The starting design was an antibody Fv directed at ribonuclease P protein component 1 from Nitrososphaerota. All structures and binding outcomes described here were predicted in silico, not measured.

Target sequence: MTSPENVLVHEIIGLDAKIVESTDPTLEGVSGSIVFETKNMISIRSDLDSSVKQIAKRAAKKIEIKTHFGVCFISGSSLIGRPEDRISRLNN

Starting design: VH: QVQLVQSGAEVKKPGASVKVSCKASGYTFTDLVIHWVRQAPGQGLEWIGEFIIRFNSANYNEKFKSKATMTVDTSTNTAYMELSSLRSEDTAVYYCASPPFEDDILGPAYWGQGTLVTVSS VL: DIQMTQSPSSLSASVGDRVTITCSASSSIAMVYWYQQKPGKAPKLLIYDDGDLASGVPSRFSGSGSGTDYTFTISSLQPEDIATYYCQQSNNNSHTFGQGTKVEIK

Backbone model:
């Protein structure tokens, strides 16, 4: 089960997310379910118009993610890579 | 490894429409994102939009939202872009392009050969 | 939309010269791409992400920068490098190209 404590090492597809801060102002406020993830990107199906937004993880400065056991805020940079690859980077 | 082959040059009159095709091979078609980019004679590159095949979803440059319609046919692994209400300033080479899947590159890396669309009054 | 401004619009240099092209974004961007386009040909990706070279691209090409200011460099210009070069950003379903820099040999 994904929680605020382990989100960086788990699959995030299916979780609700909101882009709180971004280098691209048009991303701010984008919210919906995460439908796909690659090394450098997440894809969110927007709640507002059902379009799929492909979002570079590095462009998302602050992401609100609703996990099964609570809400957390993370940077897109901390999500770079697949969950298994993120384990090796979690010394911070 | 992705190869993109486009339809041939077109000559159209103002007010007509045109549909450019882009046949993809060398990779799983439904995993591709197909970009469309135009280049007017002597001018730079201008992004028209992208089609995310997995989700049957398009994102358009706002400038082209009422001009261009992007579609795909997964049975023939072909992407299409239709331009409506053509004007002389729509004369350009139109490219389809795709990012490479394996490198997680967001920008287009594999490009079609381009399709010249000439709109003459 | 994020605007990308390239400088210079054209340049002429000798074989072996160091060539520098700059690209400025109207707001901070995460990813910058650099393309080479020869006359009558489709663009070719040279550099992606944080200055990573695309497959088969010679090491004389490099890219650097952060935030709004990015630099593309050819360390030793070769005759086959005659082309127009474009920067591009790819934030959030918005893919904006710079206006291009034409590079010629004296």
């Amino acid at each position: 089960m994904t929680s605020p404590e382990n989100v960086l090492v788990h699959e995030i597809i299916g979780l609700d997310a909101k882009i709180v801060e971004s280098t691209d102002p048009t991303l701010e406020g984008v919210s919906g379910s995460i439908v796909f993830e690659t090394k450098n990107m997440i894809s969110i199906r927007s709640d507002l118009d059902s379009s799929v937004k492909q979002i570079a993880k590095r462009a998302a400065k602050k992401i609100e993610i609703k996990t099964h056991f609570g809400v957390c805020f993370i940077s897109g940079s901390s999500l770079i890579g697949r969950p298994e690859d993120r384990i090796s980077r979690l010394n911070n | 490894q992705v190869q993109l082959v486009q339809s041939g040059a077109e000559v159209k009159k103002p007010g007509a429409s045109v549909k450019v095709s882009c046949k993809a091979s060398g990779y799983t078609f439904t995993d591709l994102v197909i970009h469309w980019v135009r280049q007017a004679p002597g001018q730079g590159l201008e992004w028209i939009g992208e089609f995310i095949i997995r989700f049957n979803s398009a994102n358009y440059n706002e400038k082209f939202k009422s001009k261009a319609t992007m579609t795909v046919d997964t049975s023939t692994n072909t992407a299409y872009m239709e331009l409506s209400s053509l004007r002389s300033e729509d004369t350009a080479v139109y490219y389809c392009a795709s990012p490479p899947f394996e490198d997680d590159i967001l920008g287009p890396a594999y490009w079609g050969q381009g399709t010249l669309v000439t709109v003459s009054s | 939309d994020i605007q990308m401004t390239q400088s210079p619009s054209s340049l002429s240099a000798s074989v072996g010269d160091r060539v520098t092209i700059t690209c400025s974004a109207s707001s901070s961007i995460a990813m910058v791409y650099w393309y080479q386009q020869k006359p009558g040909k489709a663009p070719k990706l040279l550099i992606y992400d944080d200055g990573d070279l695309a497959s088969g691209v010679p090491s004389r090409f490099s890219g650097s920068g952060s935030g709004t200011d990015y630099t593309f460099t050819i360390s030793s210009l070769q005759p086959e490098d005659i082309a127009t070069y474009y920067c591009q950003q790819s934030n959030n379903n918005s893919h904006t190209f710079g206006q291009g820099t034409k590079v010629e040999i004296k």

Residues are numbered sequentially along each chain. H: and L: mark the binder's heavy and light chains, and target residues have no prefix.

CDR-H2 lay across the target's strands, with H:Phe55 against Val35, Phe36 and Val52, and H:Ile52 against Val52 and Gln54. In CDR-H3, H:Asp104 hydrogen-bonded to the Asn40 backbone and H:Leu106 rested on Met41. CDR-L1 met the helical residues Arg58 and Ala59, L:Asp50 of CDR-L2 formed a salt bridge with Arg58, and CDR-L3 reached Thr23, Asp24, Leu27, Lys53 and Gln54. Each trial mutated the incumbent, the best design so far.

## Trial 1

Introducing H:p.Phe55Ile and H:p.Asp103His gave a decline in predicted binding. The variant could not be placed reliably on the target. H:Asp103 had made no stable contact, so removing the aromatic ring from Val35, Phe36 and Val52 seemed the likelier cause.

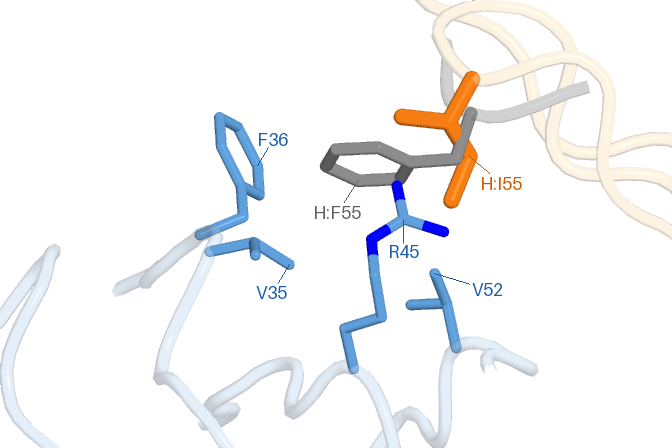
H:p.Phe55Ile, superposed on the earlier pose near Val35, Phe36 and Val52, with the old side chain gray, the new one orange and target residues blue. Throughout, dashed lines are the polar contacts of just the one model drawn; the text counts only contacts that most of the models share.

## Trial 2

For L:p.Ile29Val with L:p.Asn92Ser, the prediction was enhanced binding, and both entered the incumbent. L:Val29 only grazed Thr23, as isoleucine had. In CDR-L3, L:Asn92 had rested on Leu27, whereas L:Ser92 met Lys53 and Gln54, suggesting that a smaller side chain let the loop settle against that strand.

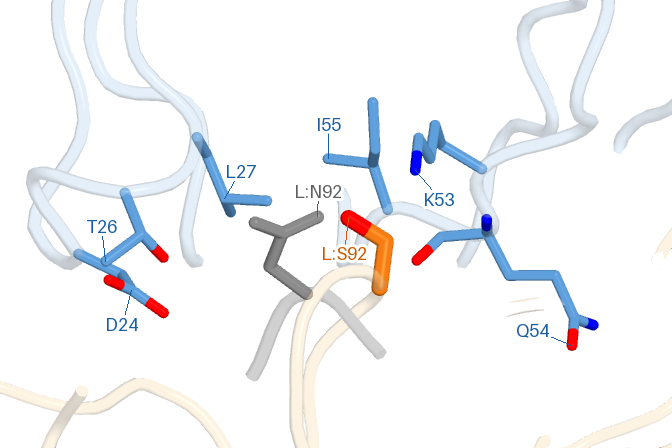
L:p.Asn92Ser beside Leu27, Lys53, Gln54 and Ile55.

## Trial 3

Relative to the incumbent, H:p.Ile52Pro, H:p.Ile105Leu and L:p.Ala30Phe lowered predicted affinity. H:Pro52 kept Gln54 but lost Val52, and the bulky L:Phe30 kept Ala59 but lost Arg58. H:Leu105 reached Asn40, while neighboring H:Asp104 lost its packing and backbone hydrogen bond there. Any of these changes could have contributed.

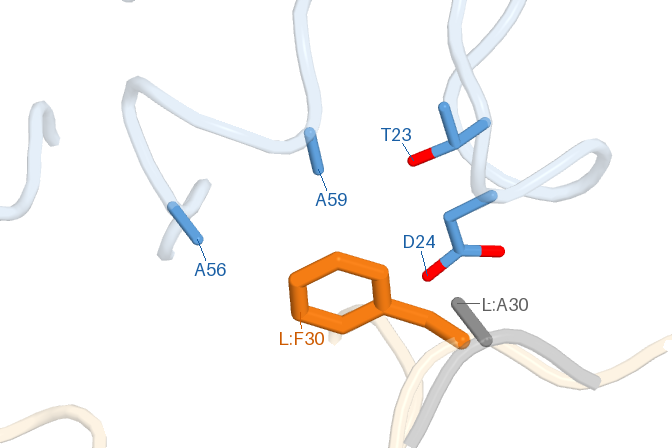
L:p.Ala30Phe near Ala56 and Ala59, with the old binder superposed on the new pose.

## Trial 4

Calculations indicated that H:p.Phe55Ala with L:p.Ser27Tyr disfavored complex formation. H:Ala55 retained only Val52, and L:Tyr27 merely brushed Thr23. H:Glu50 gained a hydrogen bond to Gln54, but H:Asn59 and H:Asp104 lost bonds. Alanine was probably too short to cover the hydrophobic surface of Val35 and Phe36.

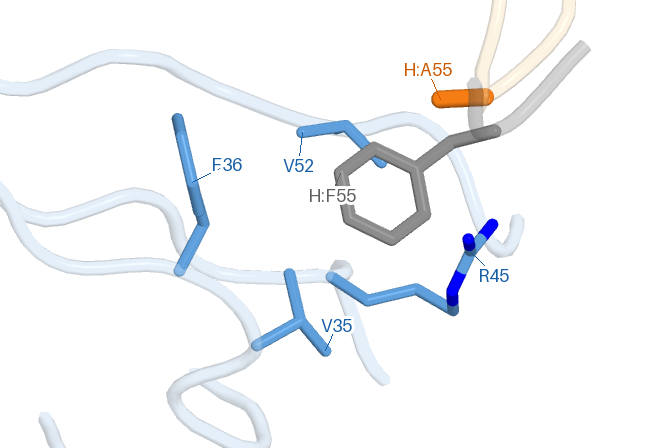
H:p.Phe55Ala facing Val35, Phe36, Arg45 and Val52.

## Trial 5

Introducing L:p.Asn93Ser and L:p.Ser94Leu improved predicted binding, and both were carried forward. L:Asn93 had bonded to the Thr26 backbone. L:Ser93 instead engaged the Gln54 backbone through both its main chain and its hydroxyl, an arrangement well suited to an exposed strand edge. L:Leu94 made no lasting contact, so serine was the more plausible contributor. H:Asp104 also gained packing with Thr38, and H:Leu106 with Ala56.

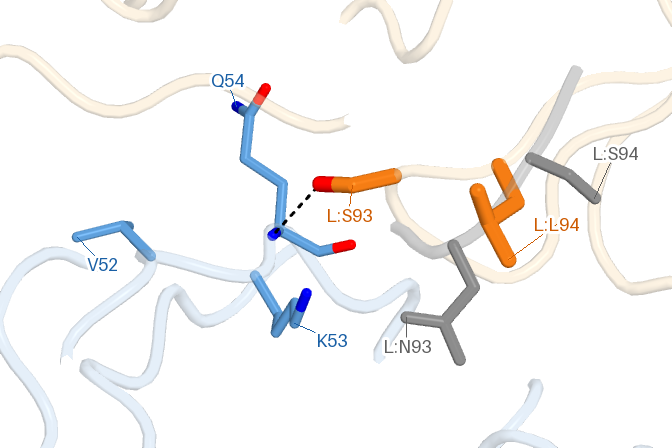
L:p.Asn93Ser and L:p.Ser94Leu alongside Val52, Lys53 and Gln54, with the old binder superposed on the new pose.

## Trial 6

For H:p.Asp104Phe with L:p.Ser92Thr, the prediction was greatly reduced binding. H:Asp104 had hydrogen-bonded to Thr38 and Asn40, but phenylalanine, lacking a polar group to offer this loop, only skimmed Met41. L:Thr92 kept the Leu27 contact that serine had by then acquired but lost Ile55. The broken hydrogen bonds probably mattered most.

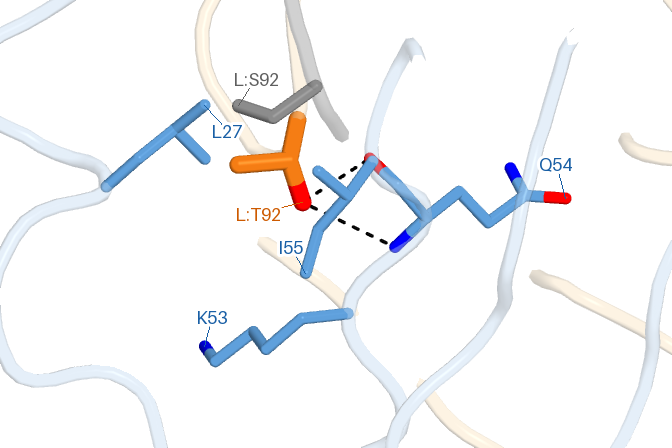
L:p.Ser92Thr near Leu27, Lys53, Gln54 and Ile55.

## Trial 7

Against the incumbent, H:p.Ile52Arg with H:p.Phe101Leu sharply lowered predicted affinity. H:Arg52 still met Val52 and Gln54 and added a hydrogen bond to the latter. In CDR-H3, H:Leu101 lost phenylalanine's contacts with Phe36 and Gln54. Either that loss or a long, charged side chain beside Val52 could have been responsible.

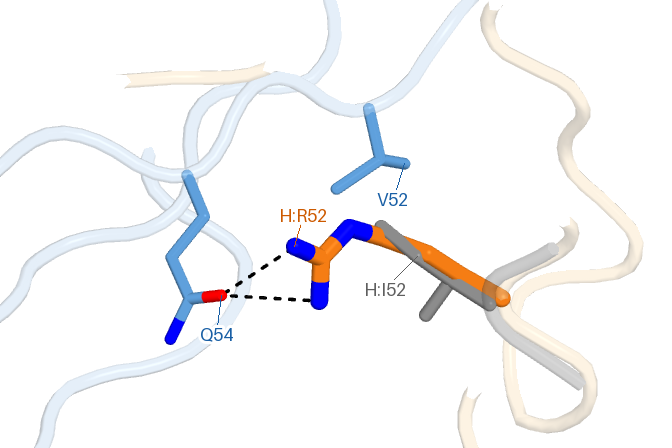
H:p.Ile52Arg next to Val52 and Gln54.

## Trial 8

Calculations indicated that H:p.Ile105Val, L:p.Ser27Leu and L:p.Met31Tyr were together roughly neutral toward complex formation, and none was retained. In CDR-L1, L:Tyr31 kept methionine's packing with Asn40 and Ala56, bonded to Asn40 and reached Arg58, while L:Leu27 met Pro25. H:Val105 made no stable contact. H:Asp104 lost a hydrogen bond to Asn40 and its packing with Thr38, which may have offset the gains.

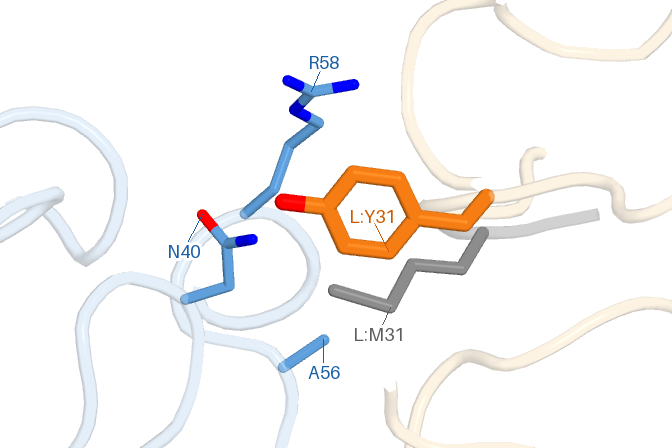
L:p.Met31Tyr among Asn40, Ala56 and Arg58.

## Trial 9

Introducing H:p.Ile52Phe and H:p.Arg54Leu produced a decline in modelled binding. Like proline earlier, H:Phe52 held Gln54 but lost Val52, and H:Leu54 gave up arginine's contact with Phe36. Both replacements were hydrophobic, which suggested that this surface also demanded a particular shape and reach.

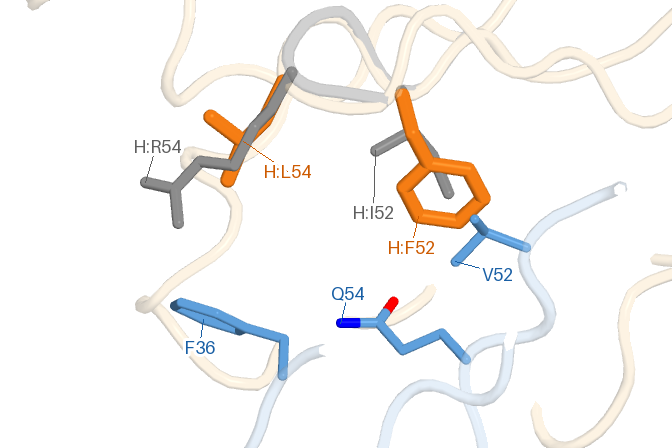
H:p.Ile52Phe and H:p.Arg54Leu with Phe36, Val52 and Gln54.

## Trial 10

For H:p.Ser57Gly with L:p.Asp49Tyr, the prediction was reduced binding. In CDR-H2, H:Ser57 had touched Val52 and bonded to its backbone, and glycine did neither. In CDR-L2, L:Tyr49 preserved a hydrogen bond to Asn40 but, being uncharged, could not replace aspartate's salt bridge with Arg58. Both losses plausibly counted.

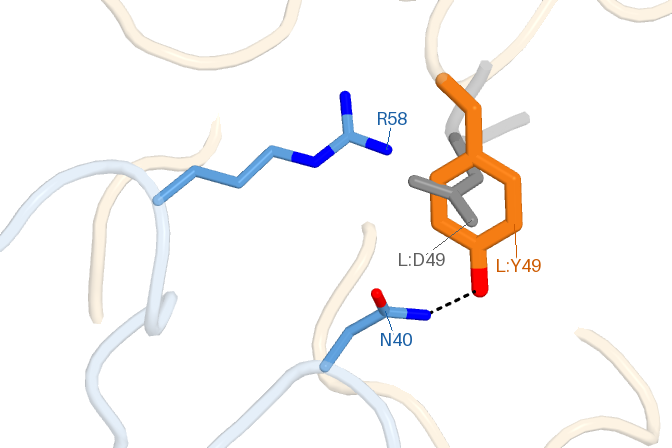
L:p.Asp49Tyr beside Asn40 and Arg58.

## Trial 11

With the incumbent as baseline, H:p.Ser57Asp, L:p.Asp50Thr and L:p.Ser90Asn greatly lowered expected affinity. H:Asp57 still bonded to the Val52 backbone but no longer packed there, and L:Asn90 lost a marginal contact with Ala56. L:Thr50 forfeited a salt bridge, again suggesting that Arg58 needed acidic partners.

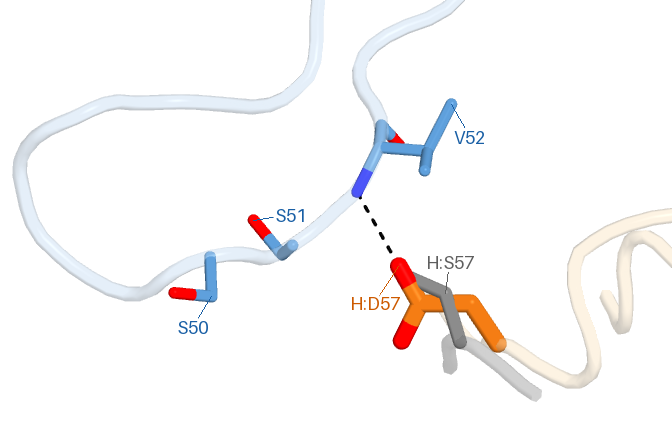
H:p.Ser57Asp near Ser50, Ser51 and Val52.

## Trial 12

Calculations indicated that H:p.Ser57Lys, L:p.Ala30Leu and L:p.Asn91Gly strongly disfavored complex formation. No reliable pose emerged, so the new contacts were unknown. In CDR-L3, L:Asn91 had bonded to Asp24 and the Ala56 backbone and touched Ala59. Glycine may have loosened that loop, while the larger H:Lys57 and L:Leu30 may have crowded Val52 and Ala59, respectively.

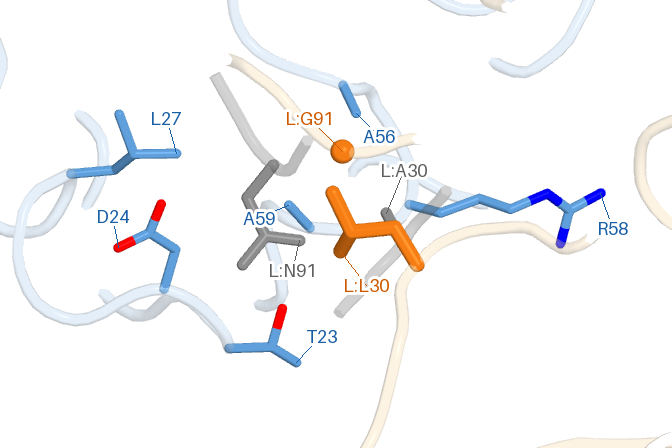
L:p.Ala30Leu and L:p.Asn91Gly with Asp24, Ala56, Arg58 and Ala59.

## Trial 13

Introducing H:p.Arg54Ser, H:p.Phe55Trp and H:p.Ser57Gly gave a steep decline in predicted binding. The complex again could not be modelled with confidence. The original residues had together covered Val35, Phe36 and Val52, so enlarging the ring while trimming its neighbors probably spoiled the fit of CDR-H2.

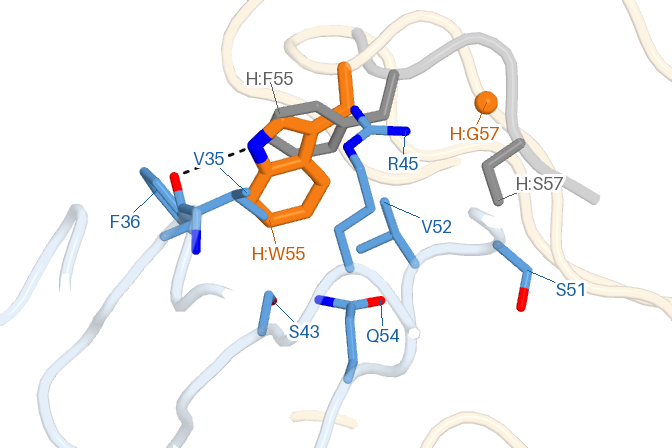
H:p.Phe55Trp and H:p.Ser57Gly near Val35, Phe36, Arg45 and Val52.

## Trial 14

For H:p.Ala58Thr, H:p.Phe101Leu and H:p.Ala109Asp, the prediction was enhanced binding, and all three joined the incumbent. The contacts did not explain the gain: H:Thr58 grazed Ser51 as alanine had, H:Asp109 had no stable partner, and H:Leu101 kept Phe36 but lost Gln54. Tolerance of leucine here pointed to H:Arg52 as the likelier liability in trial 7.

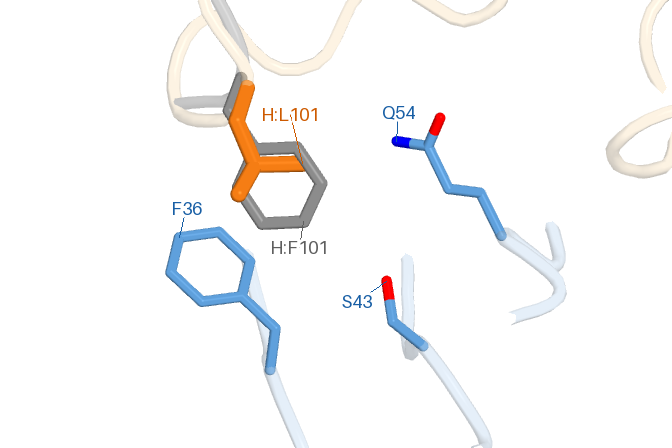
H:p.Phe101Leu facing Phe36, Ser43 and Gln54.

## Trial 15

Relative to the incumbent, H:p.Phe55Ala with L:p.Asp49Tyr lowered computed affinity by a wide margin. H:Ala55 still touched Phe36 and Val52 but lost Val35 and a main-chain hydrogen bond to Arg45. L:Tyr49 lay against Arg58 without the salt bridge. Both mutations had appeared in earlier declines, which supported roles for the ring and the charge, although neither was tested alone.

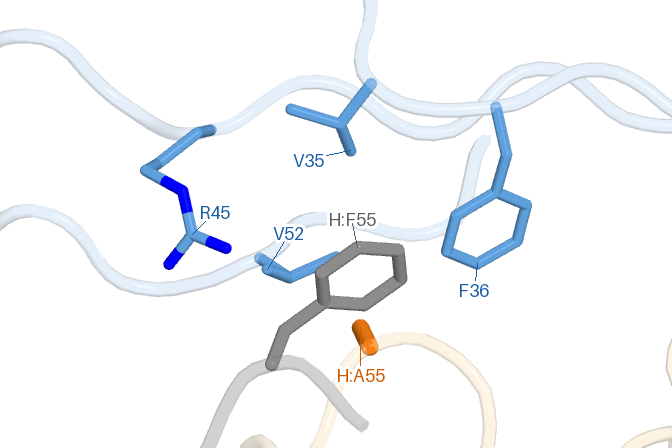
H:p.Phe55Ala beside Val35, Phe36, Arg45 and Val52.

## Final design and target preferences

The best design came from trial 14 and carried L:p.Ile29Val, L:p.Asn92Ser, L:p.Asn93Ser, L:p.Ser94Leu, H:p.Ala58Thr, H:p.Phe101Leu and H:p.Ala109Asp. Its interface was modelled with confidence, and its predicted binding far exceeded that of the start.

Final design: VH: QVQLVQSGAEVKKPGASVKVSCKASGYTFTDLVIHWVRQAPGQGLEWIGEFIIRFNSTNYNEKFKSKATMTVDTSTNTAYMELSSLRSEDTAVYYCASPPLEDDILGPDYWGQGTLVTVSS VL: DIQMTQSPSSLSASVGDRVTITCSASSSVAMVYWYQQKPGKAPKLLIYDDGDLASGVPSRFSGSGSGTDYTFTISSLQPEDIATYYCQQSNSSLHTFGQGTKVEIK

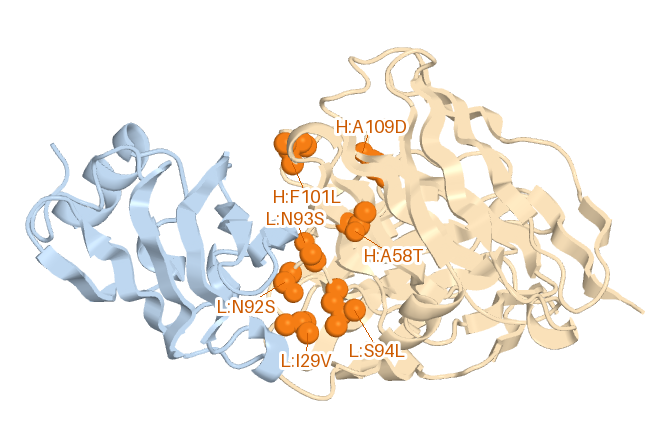
The whole final complex, with the target pale blue, the binder pale orange and side chains differing from the start as orange spheres.

Because mutations always came in groups, preferences at single positions remained inferences. On the heavy chain, the predictions favored hydrophobic H:Phe55 and H:Ile52 over the patch formed by Val35, Phe36 and Val52, supported by H:Leu101 on Phe36 and H:Leu106 on Met41. They also favored a small hydroxyl at H:Ser57 for the Val52 backbone and a carboxylate at H:Asp104 for Thr38 and Asn40.

On the light chain, they favored acidic L:Asp49 and L:Asp50 near Arg58, although only the former held a salt bridge in the final model. Compact residues were preferred nearby: L:Ala30 against Arg58 and Ala59, L:Asn91 bonding to Asp24, L:Ser92 against Leu27 and Ile55, and L:Ser93 pairing with the Gln54 backbone. The predictions disfavored variants that replaced H:Ile52, H:Phe55 or H:Ser57, added bulk at L:Ala30, or removed the acidic side chains facing Asn40 and Arg58.